Target, the metallopeptidase ImmA from Paenibacillus (possibly a single domain of it): MRLPKQSVLQLLKIYKTNNPFTIASRKGITVLYEQLGDILGYYSTYKRMKFIHLNRDNGESVQRFVIAHELGHVMMHPNLNTPFLRKNTLLSVDRIEREANEFAVELLISDKLLLEGVSIYDAAAACGVPEEVAHLKSKPDGMKASVRKFWTKEDSYFTL

Starting minibinder, 85 residues: MKSKKELEKLAAAAVAIGVMKAKGSLPSKNKKYKATPDMSDEELEAFMKVQAENFGINLDDEKEVKIFKKFMKEDYEKYKKAAKQ

Predicted complex (target, then binder):
């Protein structure tokens, strides 16, 4: 199991929700809304306080993805200087940014939807995940090679 | 209402973040989120208002807003004093 998925499953066990705003609040992270131009969001600290900065001019679905991405950095990259998230680098090849995107996708897209046979693209749309990163969602454990009830050939009709 | 201790911590952070943005240590395109040592009383009041909203201070609770702004003014004065060095 990849580190982002592993970290998400640990969070879901602790907080019993996949809502990144609720998780941030329970972790004592202050969410700030600012006009950031082409920056979607970033993470900062002051003394022992943690802050996630969201671009006020973005819609709620984008803000939800961004806060999930920054939570990924909080969980997996706490001692690194992480870059500002920008629209034009959403498909970054940088490993640290890719892991944060994987974390956000794993947190926001429910495994239950995929186990019920919903295509990854329909699931991403339903969960407010940008189509560009939907492919980062891993197969749920119940969908391994031997799973026949929830993984059908119809899934290939909606895959790009 | 947030506790007085919580409001004091949030006010300190609100000023510090505004200072870091003014110095370029944090990104900001809008000067209303920046704190410089030479702000007028009107500029300071505008800064405190936007930070109270952004930090989740209940704007309908006049007491909470008043306490938050009082702590912000105290921290801003410390910043001004240090900036003269």

The site comprised a set of target strands, bearing L32, Y33, E34, Y42, Y46, F51 and H53, together with loop residues including Q35, I39, M49, R56 and F84. The starting binder met this surface with helix 1, the loop that follows it, and helix 2. All structures were modeled, and every effect on binding described here is a prediction drawn from them. Each step was compared with the template, meaning the best design up to that point, which was initially the starting sequence.

In step 1, the binder carrying P27V was predicted to bind far less well than the template. P27, in the binder's loop, had packed against target I39, Y42 and F84, whereas the valine variant could not be placed on the target with confidence. Valine is also nonpolar, but it lacks the ring that restrains the proline backbone. The loop may have needed that restraint, or the compact ring itself, to sit among these side chains.

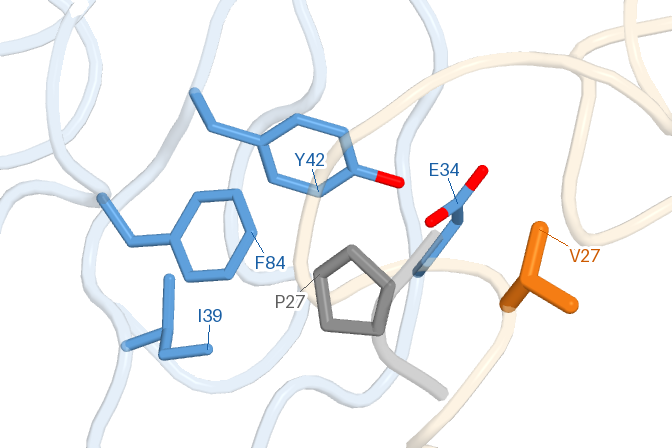
P27V laid onto the template's pose near target E34, I39, Y42 and F84, with the old side chain in gray, the new one in orange and target residues in blue. Only one of the repeated predictions is pictured each time, with dashes for its possible hydrogen bonds; the text counts only contacts that most of the models share.

In step 2, A13F was expected to lower affinity sharply. A13 on binder helix 1 had rested against target Y46, M49 and F51, and no reliable pose was found once it was replaced. Although an aromatic ring might suit such neighbors chemically, the alanine methyl group already reached them, suggesting that there was no room for a much larger side chain.

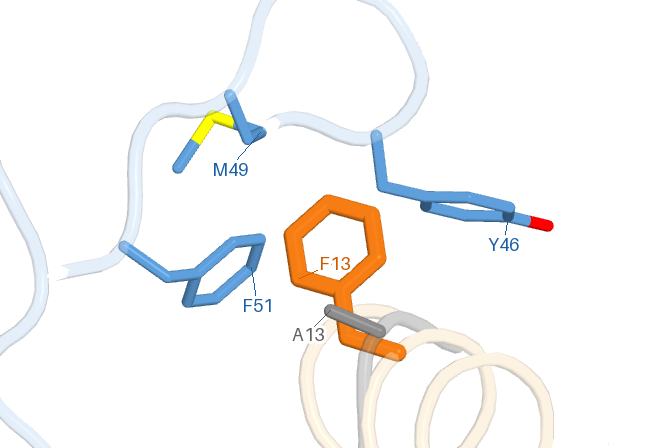
A13F with target Y46, M49 and F51.

With L26S, in step 3, binding would probably be compromised. Leucine in the binder's loop had packed on target Y42, while serine only grazed F84. Elsewhere, binder K9 gained contact with target M49, and binder Y33 formed a hydrogen bond to the backbone of target Q35. These gains apparently did not make up for removing the nonpolar cover from the tyrosine ring.

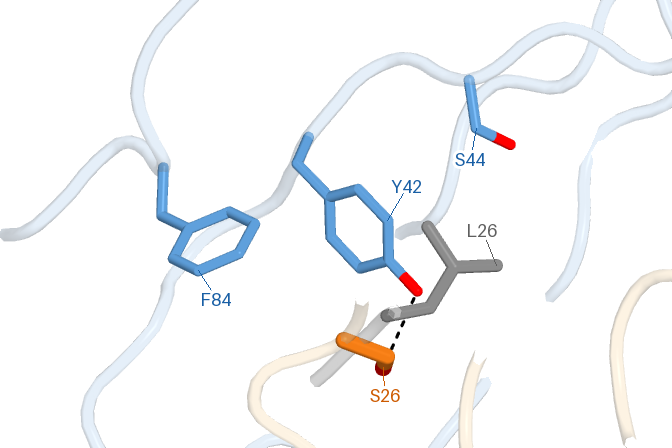
L26S with target Y42, S44 and F84.

The A16V variant of step 4 fell far short of the template in predicted binding. A16 on helix 1 had packed against target Y46, and the variant had no dependable bound arrangement. Valine branches at its beta carbon, which places bulk close to the backbone and is poorly suited to a helix. Either property could have disturbed the close approach of helix 1 to Y46.

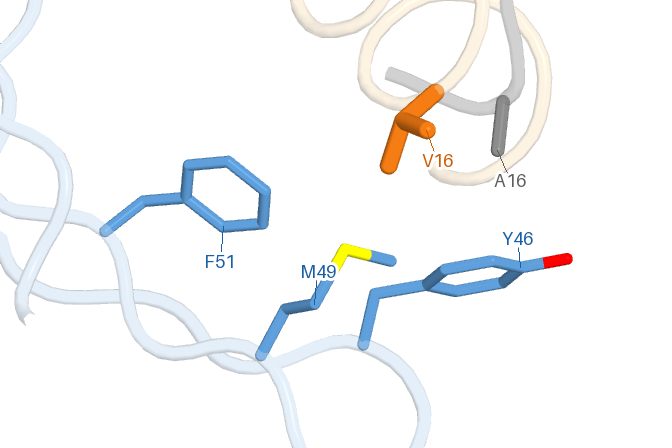
A16V with target Y46, M49 and F51.

In step 5, I17V was expected to reduce affinity greatly. I17, also on helix 1, had lain against target F51, and the shorter residue left the model without a confident pose. Because valine retains the branching and nonpolar character of isoleucine, the result pointed to reach: the extra carbon may have been needed to fill the space beside F51.

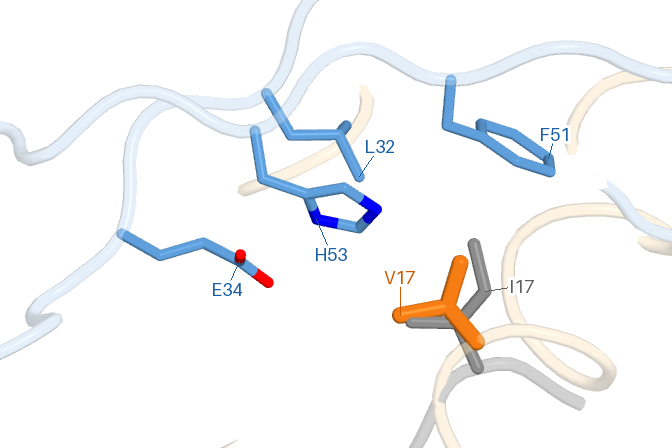
I17V with target L32, E34, F51 and H53.

If L26I were made, as in step 6, binding would probably be severely impaired. Isoleucine kept the packing on target Y42 and added F84, but binder A13 lost contact with target M49, and binder N54 lost its hydrogen bond to the backbone of target Y33. Moving the branch point toward the backbone may have shifted the binder's seating. Taken with L26S, this suggested that the shape of leucine mattered as well as its hydrophobicity.

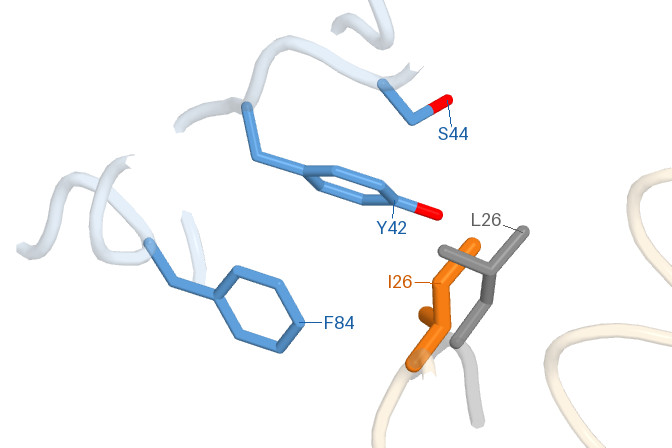
L26I with target Y42, S44 and F84.

In step 7, the binder carrying Y33Q outperformed the template by a wide margin in predicted binding. The tyrosine in the binder's loop had only brushed target Y33, E34, Q35 and R56, whereas glutamine formed a hydrogen bond to the backbone of Q35. Binder N54 now made a backbone-to-backbone hydrogen bond with target Y33, the backbone of binder E53 bonded to target R56, and binder I17 reached target H53. In exchange, binder M20 left target Y46, N30 lost its hydrogen bond to target Q35, and N54 no longer packed on target L32. A slimmer, flexible amide plausibly let the loop and helix 2 settle against the polar groups around the end of this target strand. The Y33Q variant became the template.

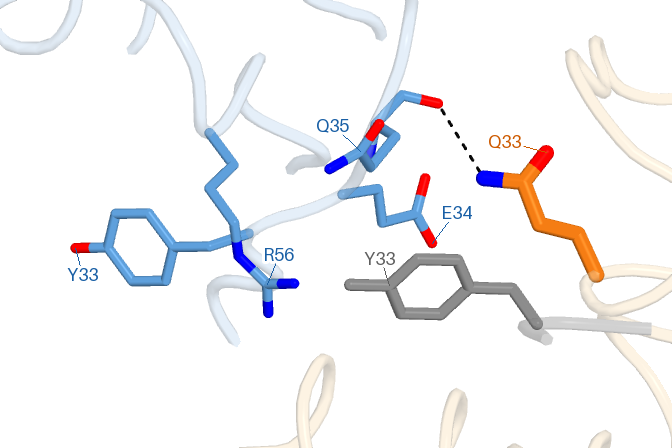
Binder Y33Q with target Y33, E34, Q35 and R56.

In step 8, K29A was expected to raise affinity. The lysine in the binder's loop had packed on target L36 and G37 and formed a salt bridge with D38, while alanine packed on Q35 and L36. Exposed salt bridges often contribute little, since both partners give up water and mobility to form them, and the short side chain may have allowed a snugger fit against the target loop. The substitution was retained, giving a Y33Q/K29A template.

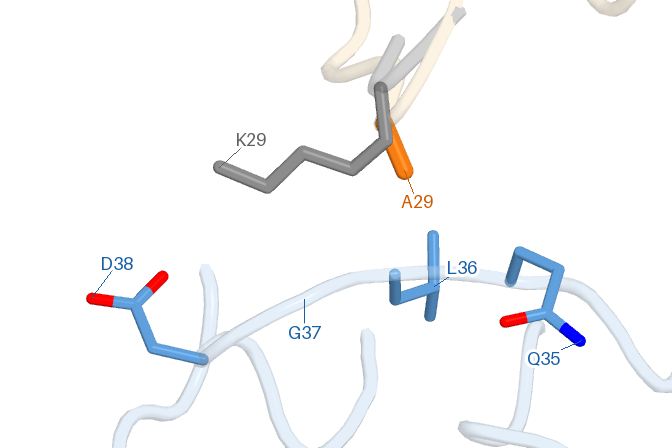
K29A with target Q35, L36, G37 and D38.

With V50Y, in step 9, binding would probably be much weaker. V50 on helix 2 had made no consistent contact with the target, and tyrosine came only into glancing contact with target E34, Q35 and R56. The backbone hydrogen bond from binder E53 to target R56 disappeared, as did both the backbone pairing and the packing between binder N54 and target Y33. The ring seemed to act as a wedge, holding helix 2 off the target without supplying useful contacts of its own.

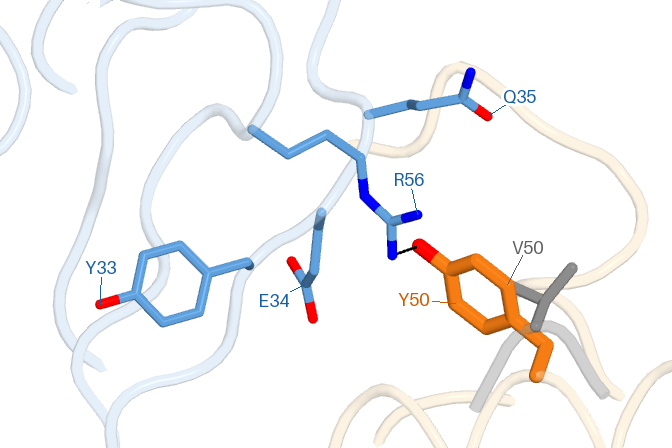
V50Y with target Y33, E34, Q35 and R56.

The I67E variant of step 10 was predicted to bind far more poorly than the template. I67 lay on binder helix 3 with no steady target contact, yet the variant could not be reliably positioned. Interface contacts did not explain this result. One possibility was that a charged group in place of isoleucine disrupted the binder's own packing.

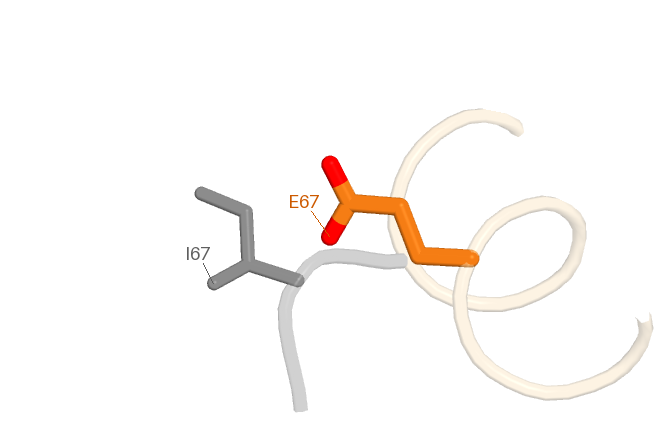
I67E laid onto the template's pose, with no target residue close enough to be drawn.

In step 11, E53D was expected to leave affinity essentially intact. E53 on helix 2 had engaged target R56 through a salt bridge and a backbone hydrogen bond. Aspartate preserved the salt bridge, although the backbone bond was lost, along with a contact that binder L26 made with target S44 in the template. The long, flexible arginine could presumably meet a carboxylate on either length of side chain. The template kept E53.

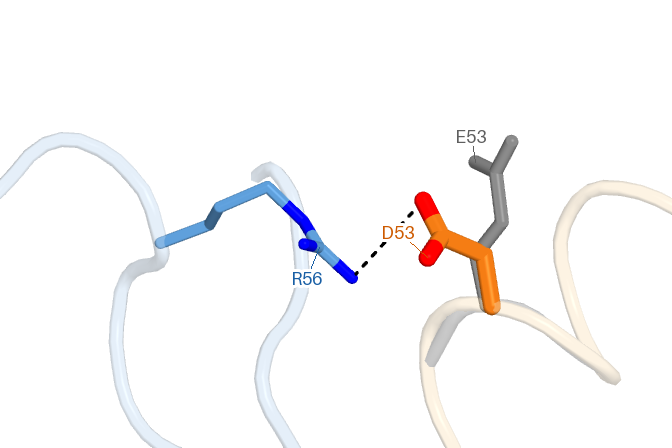
E53D with target R56.

If P27I were made, as in step 12, binding would probably be badly compromised. The proline's packing on target I39, Y42 and F84 again gave way to an uncertain pose. A larger nonpolar residue thus served no better than valine had, consistent with a need for proline's geometry, though both replacements were beta-branched and other shapes went untested.

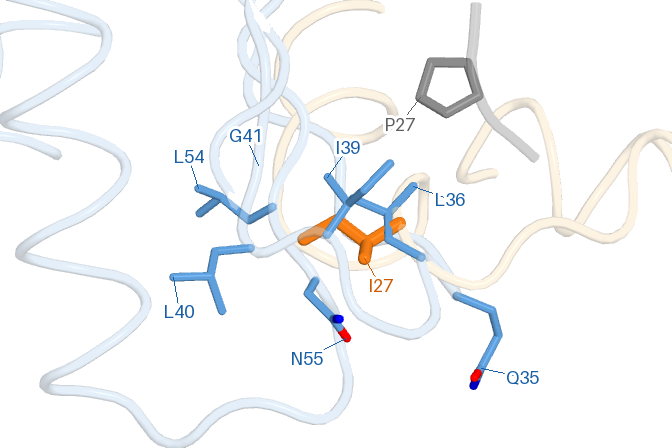
P27I laid onto the template's pose, with target Q35, L36, I39, L40, G41, L54 and N55.

In step 13, the binder carrying A16Q roughly matched the template in predicted binding. Glutamine packed on target Y46, as alanine had. Binder I17 lost contact with target F51, L26 with target S44, and the E53 backbone with target R56, at no evident net cost. The contrast with A16V, albeit on an earlier template, suggested that branching near the backbone was more troublesome here than size, since glutamine suits a helix and can bend away from a crowded surface. A16 was kept.

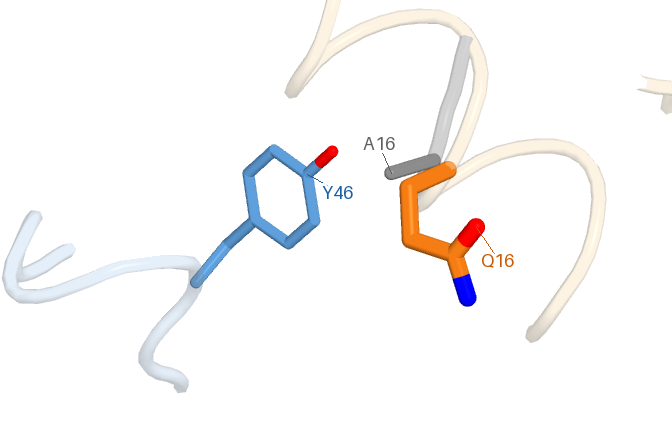
A16Q with target Y46.

In step 14, K21M was expected to lower affinity. K21 on helix 1 had formed a salt bridge with target E34, whereas methionine, similar in length but uncharged, made only marginal contact with E34 and Y42. The binder's loop contacts also changed. A29 gained a backbone-to-backbone hydrogen bond with target Q35, N30 packed on that residue, and Q33 switched its hydrogen bond from the Q35 backbone to E34. The L26 contact with target S44 and the E53 backbone bond to target R56 were lost. Unlike the charge pair given up in K29A, this one appeared worth keeping, perhaps because E34 lay more centrally in the site.

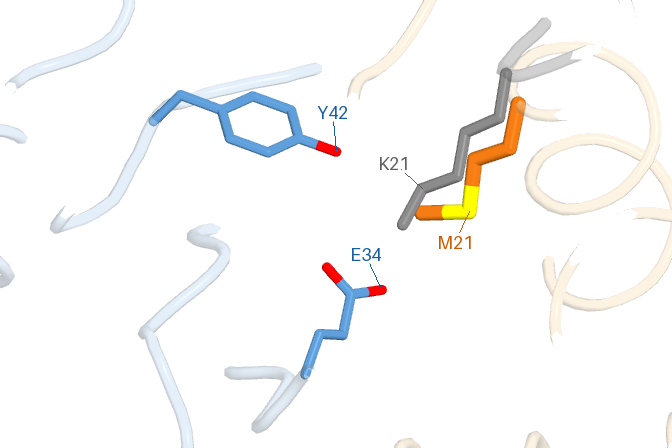
K21M with target E34 and Y42.

With F55L, in step 15, binding would probably be weakened. F55 on helix 2 had packed on target L32 and F51, but leucine reached only L32. Binder I17 gained contact with L32, while A29 lost contact with target L36. The smaller aliphatic side chain apparently could not span the nonpolar patch that the aromatic ring had covered, and F55 was retained.

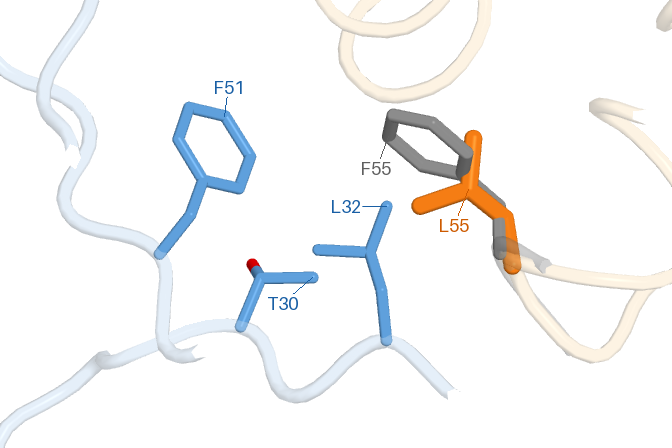
F55L with target T30, L32 and F51.

The best design overall was Y33Q/K29A, which had a confidently modeled interface and was predicted to bind far better than the starting binder: MKSKKELEKLAAAAVAIGVMKAKGSLPSANKKQKATPDMSDEELEAFMKVQAENFGINLDDEKEVKIFKKFMKEDYEKYKKAAKQ

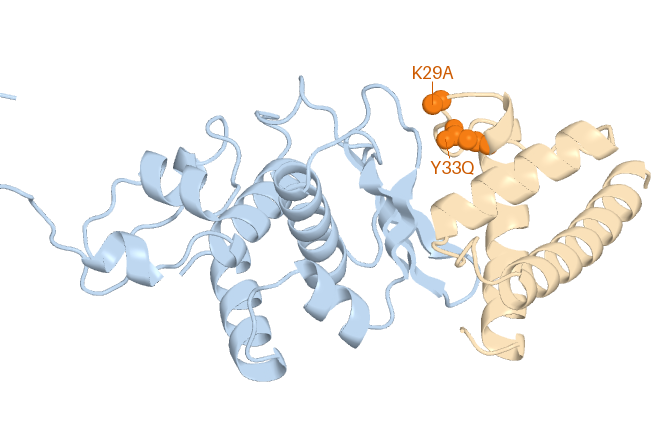
The final complex, with the target in pale blue, the binder in pale orange and the side chains that differ from the start as orange spheres.

Overall, the predictions favored a close nonpolar fit to the target's aromatic residues. On the binder, this meant a small alanine at 13 against target Y46, M49 and F51, isoleucine at 17 against F51 and H53, and phenylalanine at 55 across L32 and F51. Position 16, beside target Y46, accepted alanine or glutamine. In the binder's loop, leucine at 26 was preferred against target Y42 and S44, and proline at 27 against I39, Y42 and F84.

Along the polar part of the site, the models favored a positive charge at binder position 21 for target E34, alanine at 29 against Q35 and L36, and glutamine at 33 to bond with the Q35 backbone. Either acidic residue at 53 could pair with target R56, and the backbone of binder N54 bonded to that of target Y33. The predictions argued against bulky rings at binder positions 13, 33 and 50, beta-branched replacements at 16, 26 and 27, smaller side chains at 17, 26 and 55, loss of the charge at 21, and an acidic residue at 67, even though that position lay away from the target.